# Side-chain preferences at a nanobody interface with an Ecp2 effector domain

The site on this fungal Ecp2 effector protein domain-containing protein, from Leotiomyceta, poses a mixed chemical problem. Aromatic and aliphatic side chains lie among charged and polar groups, so a binder has to cover nonpolar surface without stranding groups that need hydrogen bonds. All structures and binding effects described here come from computation rather than measurement.

Target sequence: MHISLSSTVASLAALATLATPSSAFVMRIYDSGDCSGASRSVNVWDNTCATPGGFRSFTPTTYGTNHQRMYFFSPGNCGDIFNVLKEGWADGGGSLKIGTCYGFGNQVANAAASYYTA

Starting nanobody sequence: QVQLQESGGGLVQPGGSLRLSCAASGFTLRDYFMYWVRQAPEKGLEWVSVILPDTGSTWYADSVKGRFTVSRDNAKNTLYLQMNSLKPEDAAQYYCAKPEIDDPDKSHPVRGQGTQVTVSS

Computed backbone of the complex, before any changes:
Amino acid sequence: MHISLSSTVASLAALATLATPSSAFVMRIYDSGDCSGASRSVNVWDNTCATPGGFRSFTPTTYGTNHQRMYFFSPGNCGDIFNVLKEGWADGGGSLKIGTCYGFGNQVANAAASYYTA
Amino acid sequence: QVQLQESGGGLVQPGGSLRLSCAASGFTLRDYFMYWVRQAPEKGLEWVSVILPDTGSTWYADSVKGRFTVSRDNAKNTLYLQMNSLKPEDAAQYYCAKPEIDDPDKSHPVRGQGTQVTVSS
């Protein structure tokens, strides 16, 4: 009987099921505008607004759930989706691709959201 | 087909209250984030509030926080905006809106014809 000990984490799979039923669009965000220098990973969970602090560029690392859309906002809230810095499919179905660097020109994003739109 | 119809606007004195309604047809309102925006002649379009699908989390523009409350009635497929402590600067045409995606990288809002709110002295 060795289970419970090792199963404290039944593993990463158990952790994955706890964390990912909704999944997240995951991205690295940068203070630079060209995805250079120090970065940090940010999870934008389905139907949530993340306020990770200002960033000038990002690189997606994990797609979100089908029909989720990313919205990137200059203000530190996720309300005005019609005046966003950038938007696109979180699920890989559009121009936002894992590994590609995206910037906001001379602007800074202060919030990002993943919203169901279909 | 998707349709939104706003109603409940009117003339009110400063400090008064109004409740706006947005009747939705052609889609299940609770499945989408929904928001209110407003447009005054001299200010252009301003977002007011948003309500998220399923959980019903809400956000408000700073100018209305604490005075306005967005809500929905899923059985009636209707969105509401309760506006209290109205100020002259709240006078505008109010619209509810649903995102519509007809381009991979750009959303296009669907909204109704709006309802006018006038705050008189």

Numbering is sequential along each chain and follows no antibody scheme. Each variant is built on, and compared with, the best design so far, called the parent.

## CDR1, CDR2 and CDR3 at the target's strands

The predicted effect of Phe33Gln/Ser57Asp/Pro104Arg on binding is a large improvement. In CDR1, Phe33 lies against target Tyr71, Ile81 and Tyr115, whereas Gln33 keeps only Tyr115. Position 57 in CDR2 makes no lasting contact in either form. In CDR3, the backbone hydrogen bond to target Arg69 passes from position 104 to binder Asp105, which also gains a salt bridge to that arginine and loses a hydrogen bond to target Ser95. This comparison cannot assign credit among the edits, and all three are carried forward.

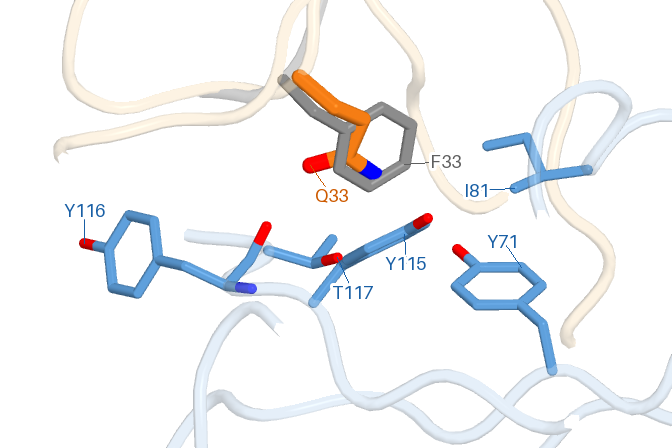
Phe33Gln beside target Tyr71, Ile81 and Tyr115, with the old side chain gray, the new one orange and target residues blue. Each close-up shows one of several predicted models, with close polar atoms joined by dashes; the discussion ignores those that don't recur across predictions.

Tyr35Val/Asp105Tyr/Pro109Leu is predicted to be a far weaker binder than this parent. In the parent, CDR1 Tyr35 meets target Ile81 and Phe82, CDR3 Pro109 meets target Phe82, and Asp105 bonds to target Arg69 and Trp89. The variant cannot be placed reliably on the target, leaving the damaging edit unidentified.

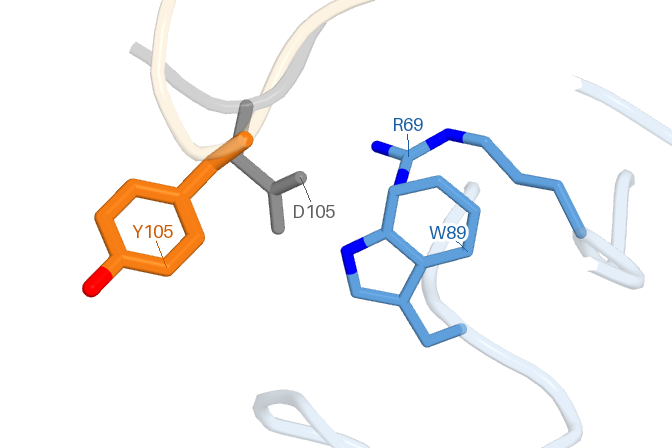
Asp105Tyr beside target Arg69 and Trp89.

When Lys106Pro is modeled, the complex is severely destabilized. CDR3 Lys106 forms a salt bridge with target Glu87, and the variant has no well-defined binding mode. Proline both removes the charge and restricts the backbone, and either could be responsible.

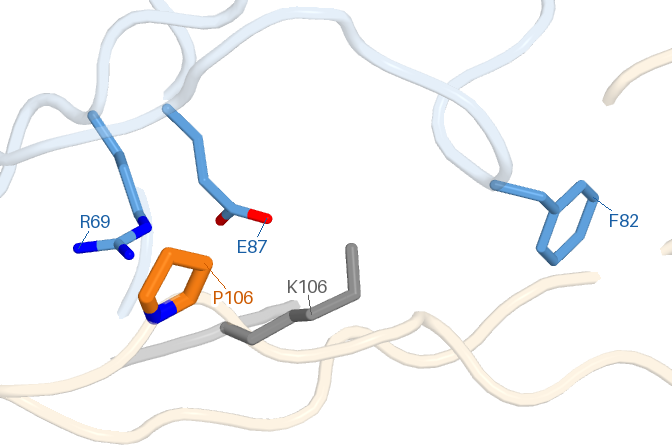
Lys106Pro near target Arg69, Phe82 and Glu87.

Leu29Ile/Gln33Phe/Asp105Glu lowers the binder's predicted affinity. CDR1 position 29 has no stable contact before or after, and Phe33, like glutamine, touches target Tyr115. Glu105 keeps the backbone bond to target Arg69 but loses the salt bridge and the bond to target Trp89. The individual costs cannot be separated here.

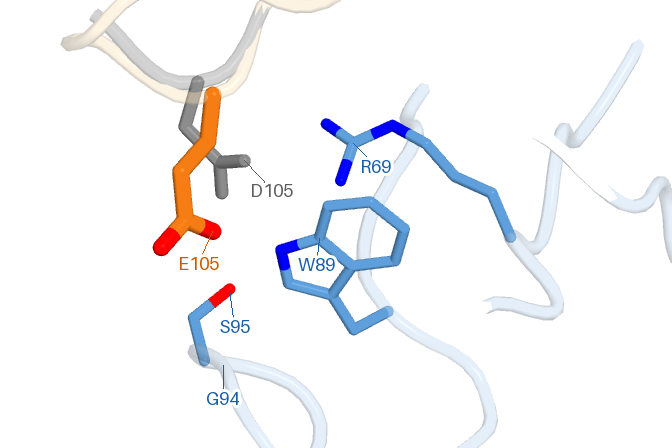
Asp105Glu with target Arg69, Trp89 and Ser95.

## CDR3 and the surface around target Ile81 and Phe82

With Leu52Gln/Pro99Tyr/Ser107Trp, the computed hold on the target is much looser. In the parent, CDR2 Leu52 rests on target Tyr115 and CDR3 Pro99 on target Ile81 and Phe82, while CDR3 Ser107 hydrogen-bonds to target Tyr71 and Glu87. Two large new rings may crowd this region, but no dependable structure is available to confirm it.

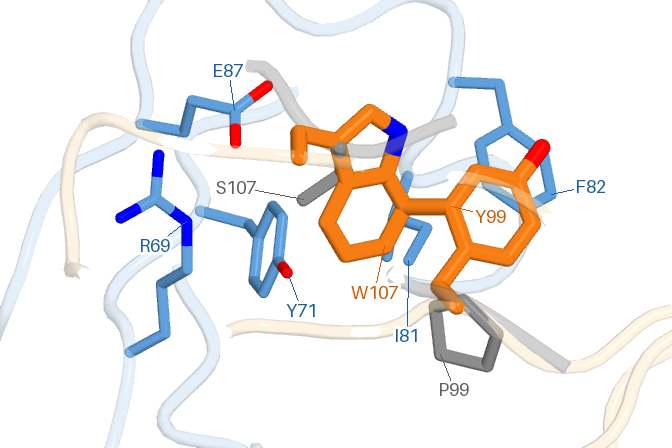
Ser107Trp and Pro99Tyr, laid onto the parent's pose, among target Tyr71, Ile81, Phe82 and Glu87.

For the Pro99Gly variant, predicted binding strength shrinks sharply. Its placement on the target is uncertain. Glycine removes the ring that touches target Ile81 and Phe82 and frees the backbone, so lost packing and a more flexible CDR3 are both plausible causes.

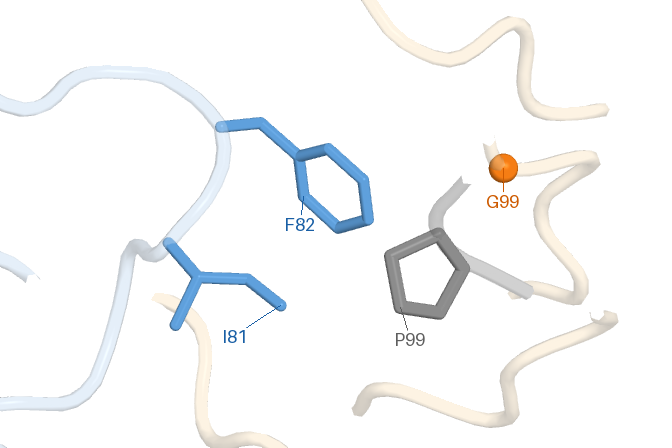
Pro99Gly beside target Ile81 and Phe82.

The expected effect of Tyr35Ile/Ser107Trp/His108Tyr on binding is a large reduction. The edits remove the Tyr35 ring and Ser107 hydroxyl, both of which engage the target, and replace CDR3 His108, which only grazes target Phe82. No convincing complex emerges to distinguish their effects.

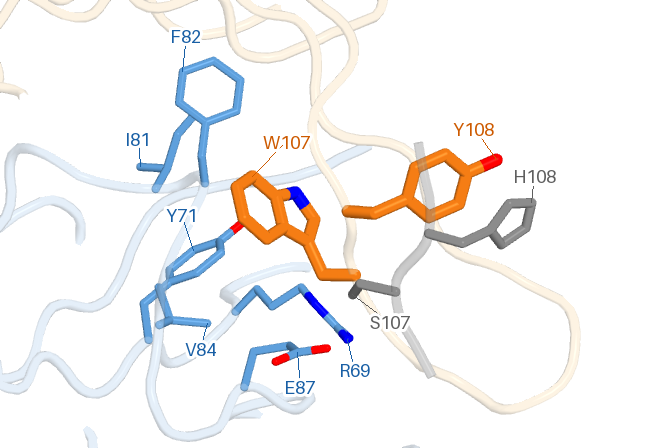
Ser107Trp and His108Tyr near target Tyr71, Phe82, Val84 and Glu87.

Ser107Met alone is a weaker predicted binder than the parent. Methionine keeps the backbone hydrogen bond to target Glu87 and lies against target Tyr71, Ile81 and Phe82, but loses serine's side-chain bonds to Tyr71 and Glu87. Target Phe82 also exchanges contact with binder Pro99 for framework Val37. The added nonpolar contact apparently cannot repay the loss of a small, well-paired hydroxyl.

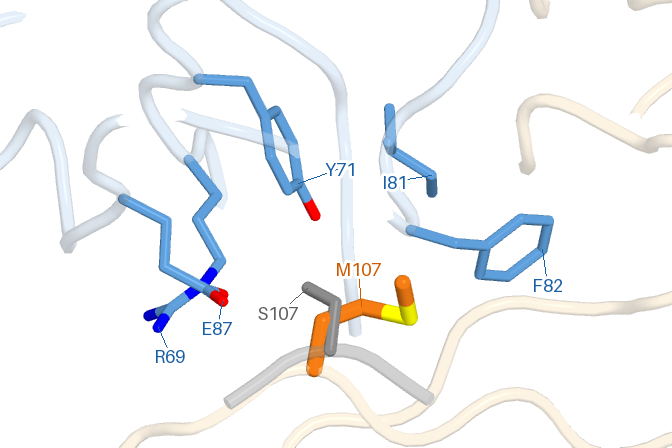
Ser107Met among target Tyr71, Ile81, Phe82 and Glu87.

Modeling Tyr35Ala/Lys106His/Ser107Arg greatly destabilizes the complex. The edits remove the ring facing target Ile81 and Phe82, along with two side chains that pair with target Glu87. The variant has no trustworthy bound structure, and any of these changes could contribute.

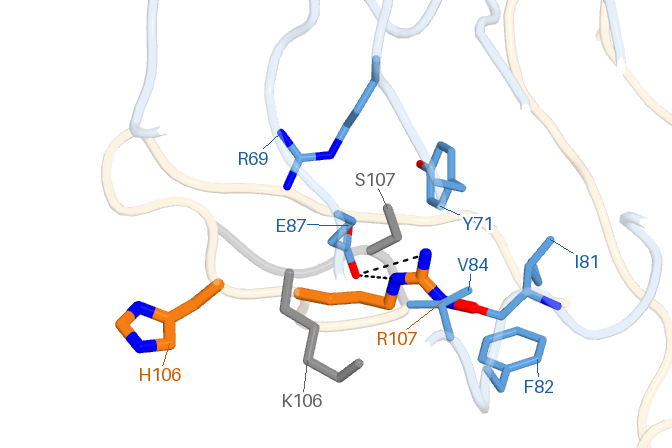
Ser107Arg and Lys106His near target Arg69, Tyr71, Phe82 and Glu87.

Pro109Leu raises the binder's predicted affinity and is carried forward. Proline touches only target Phe82, while leucine reaches Ile81 as well. Framework Val37 and Leu45 join in around Phe82, and binder Gln33 gains a hydrogen bond to target Tyr71. Binder Tyr35, Pro53 and Pro99 lose contact with target Phe82, Asn47 and Ile81, respectively. On balance, leucine probably encloses this hydrophobic loop more fully. Its earlier poor showing alongside Tyr35Val/Asp105Tyr therefore points to those edits, or to the combination.

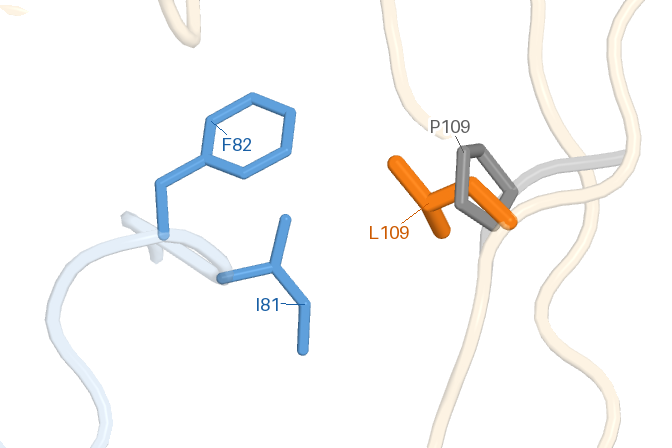
Pro109Leu beside target Ile81 and Phe82.

With Pro99Leu, the modeled hold on the target is tighter, and this variant becomes the parent. Pro99 has no persistent contact once Leu109 is present, whereas Leu99 reaches target Ile81. The hydrogen bonds from binder Gln33 to target Tyr71 and from binder Asp105 to target Ser95 are lost, suggesting that the aliphatic packing outweighs them.

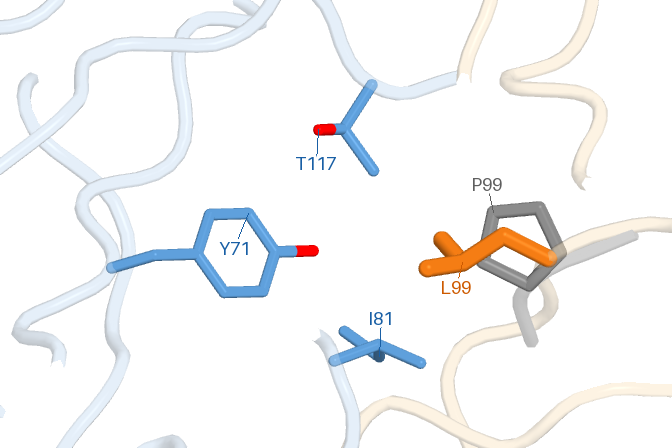
Pro99Leu near target Tyr71, Ile81 and Thr117.

## The face around target Tyr71, Trp89 and Tyr115

For the Ile101Phe variant, computed binding strength falls steeply. CDR3 Ile101 fits against target Arg69, Trp89 and Thr117, but phenylalanine retains only Trp89. New contacts from binder Tyr32, Tyr35 and Trp47 to target Ala118, Gly79 and Asn77, respectively, do not compensate. Both side chains are hydrophobic, so the preference probably reflects shape, with a branched chain fitting where a flat ring does not.

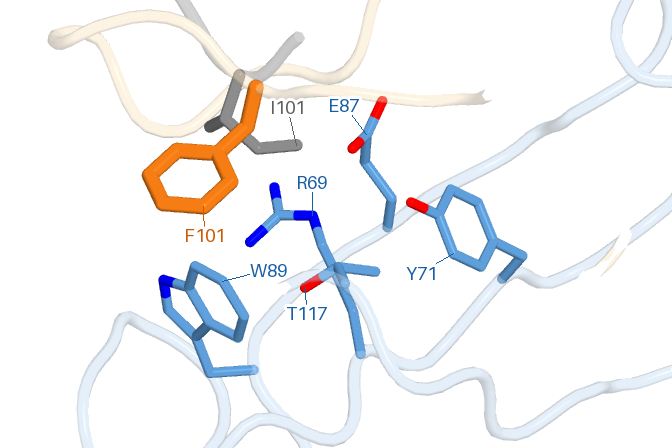
Ile101Phe among target Arg69, Trp89 and Thr117.

The predicted effect of Gln33Trp on binding is a reduction. In this parent, Gln33 lies against target Tyr115 and hydrogen-bonds to target Thr117 and the Tyr116 backbone. Tryptophan preserves these interactions and adds packing with target Tyr71, so the contacts do not explain the loss.

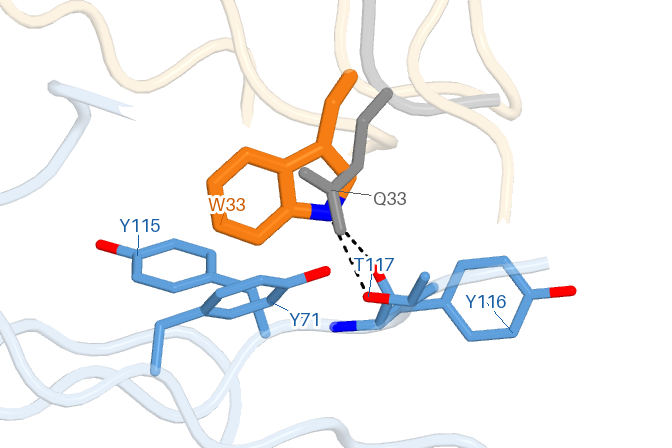
Gln33Trp with target Tyr71, Tyr115, Tyr116 and Thr117.

Leu99Tyr is expected to be a weaker binder than the parent. Tyrosine keeps target Ile81 and adds target Tyr71, while binder Tyr35, Trp47 and Pro53 also gain contacts. These gains do not account for the result, though the larger ring or its hydroxyl may be costly to accommodate.

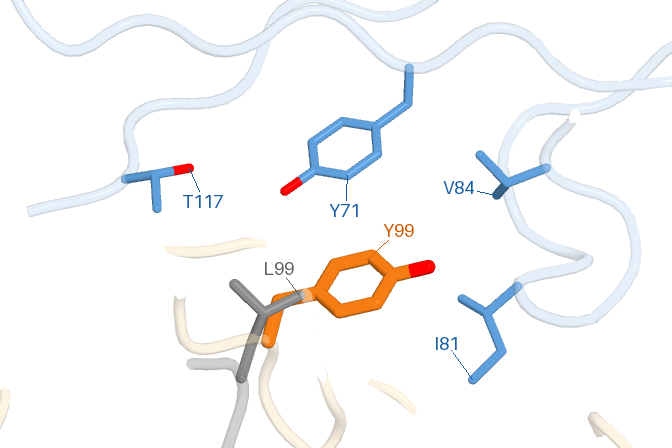
Leu99Tyr near target Tyr71, Ile81 and Val84.

When Gln33Phe is modeled alone, the complex is strongly destabilized. Phenylalanine touches target Tyr115 and Tyr116 but loses the hydrogen bonds to Thr117 and the Tyr116 backbone, and binder Leu52 leaves Tyr115. Tryptophan keeps those bonds and costs less, which suggests that hydrogen bonding matters here. This reversal also supports a contribution from Phe33Gln to the first variant's gain.

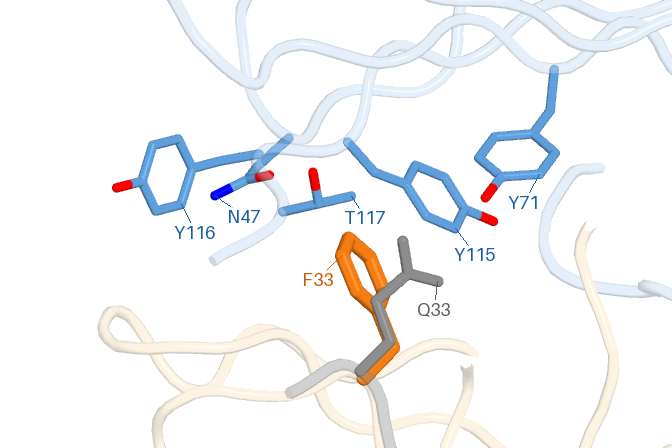
Gln33Phe beside target Tyr115, Tyr116 and Thr117.

Asp105Lys leaves predicted affinity about the same, and the parent is retained. Lysine keeps the backbone bond to target Arg69 but gives up the salt bridge and the hydrogen bond to target Trp89. Binder Arg104 meanwhile gains packing and a backbone bond with Trp89. Either this compensates, or the aspartate side chain contributes less than its contacts imply.

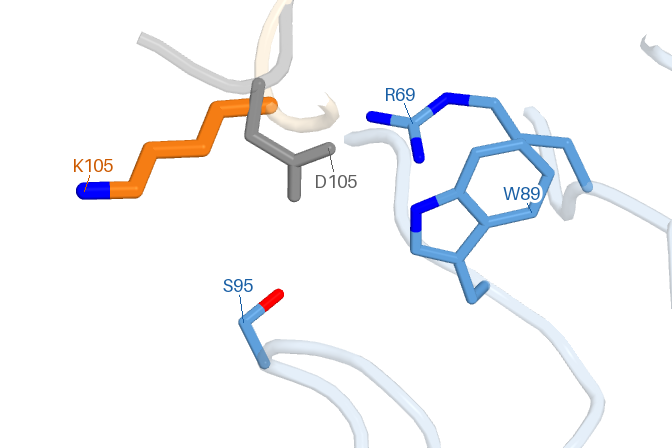
Asp105Lys with target Arg69, Trp89 and Ser95.

## The interface as a whole

The best design of the series is Phe33Gln/Ser57Asp/Pro99Leu/Pro104Arg/Pro109Leu. It is predicted to bind far better than the starting nanobody, and its interface is modeled with confidence.

Final sequence: QVQLQESGGGLVQPGGSLRLSCAASGFTLRDYQMYWVRQAPEKGLEWVSVILPDTGDTWYADSVKGRFTVSRDNAKNTLYLQMNSLKPEDAAQYYCAKLEIDDRDKSHLVRGQGTQVTVSS

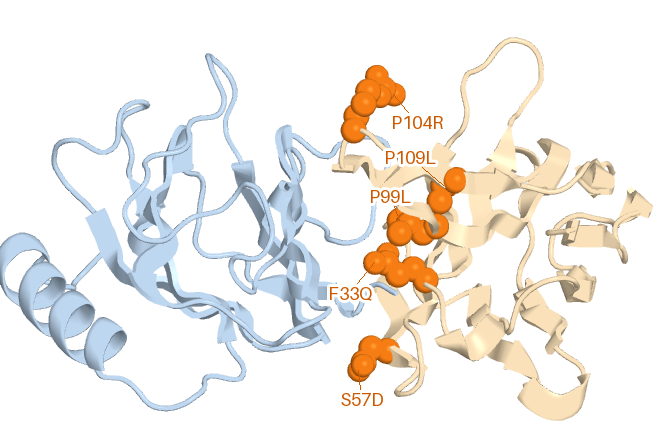
The final complex, with the target pale blue, the binder pale orange and side chains that differ from the start shown as orange spheres.

The predictions favor branched aliphatic side chains at three CDR3 positions: Leu99 against target Ile81, Leu109 across target Ile81 and Phe82, and Ile101 against target Arg69, Trp89 and Thr117. Beside these they favor compact hydrogen-bonding residues, with Gln33 facing target Tyr116 and Thr117, and Ser107 facing target Tyr71 and Glu87.

Binder Val37, Leu45 and Trp47 surround target Phe82, and binder Trp59 covers the patch around target Cys49 and Cys78, although no variant tests them. Binder Tyr35 and Leu52 change only in combinations that fare poorly, so keeping them is the cautious choice. The contributions of Asp57 and Arg104 are never isolated, and position 105 accepts either aspartate or lysine, with the backbone bond to target Arg69 intact.

The predictions disfavor the aromatic replacements tried at binder positions 33, 99 and 101, glycine at 99, proline at 106, and larger side chains in place of Ser107. Several of these add contacts yet weaken modeled binding, so matching shape and hydrogen-bond partners appears to matter more on this target than touching more of it.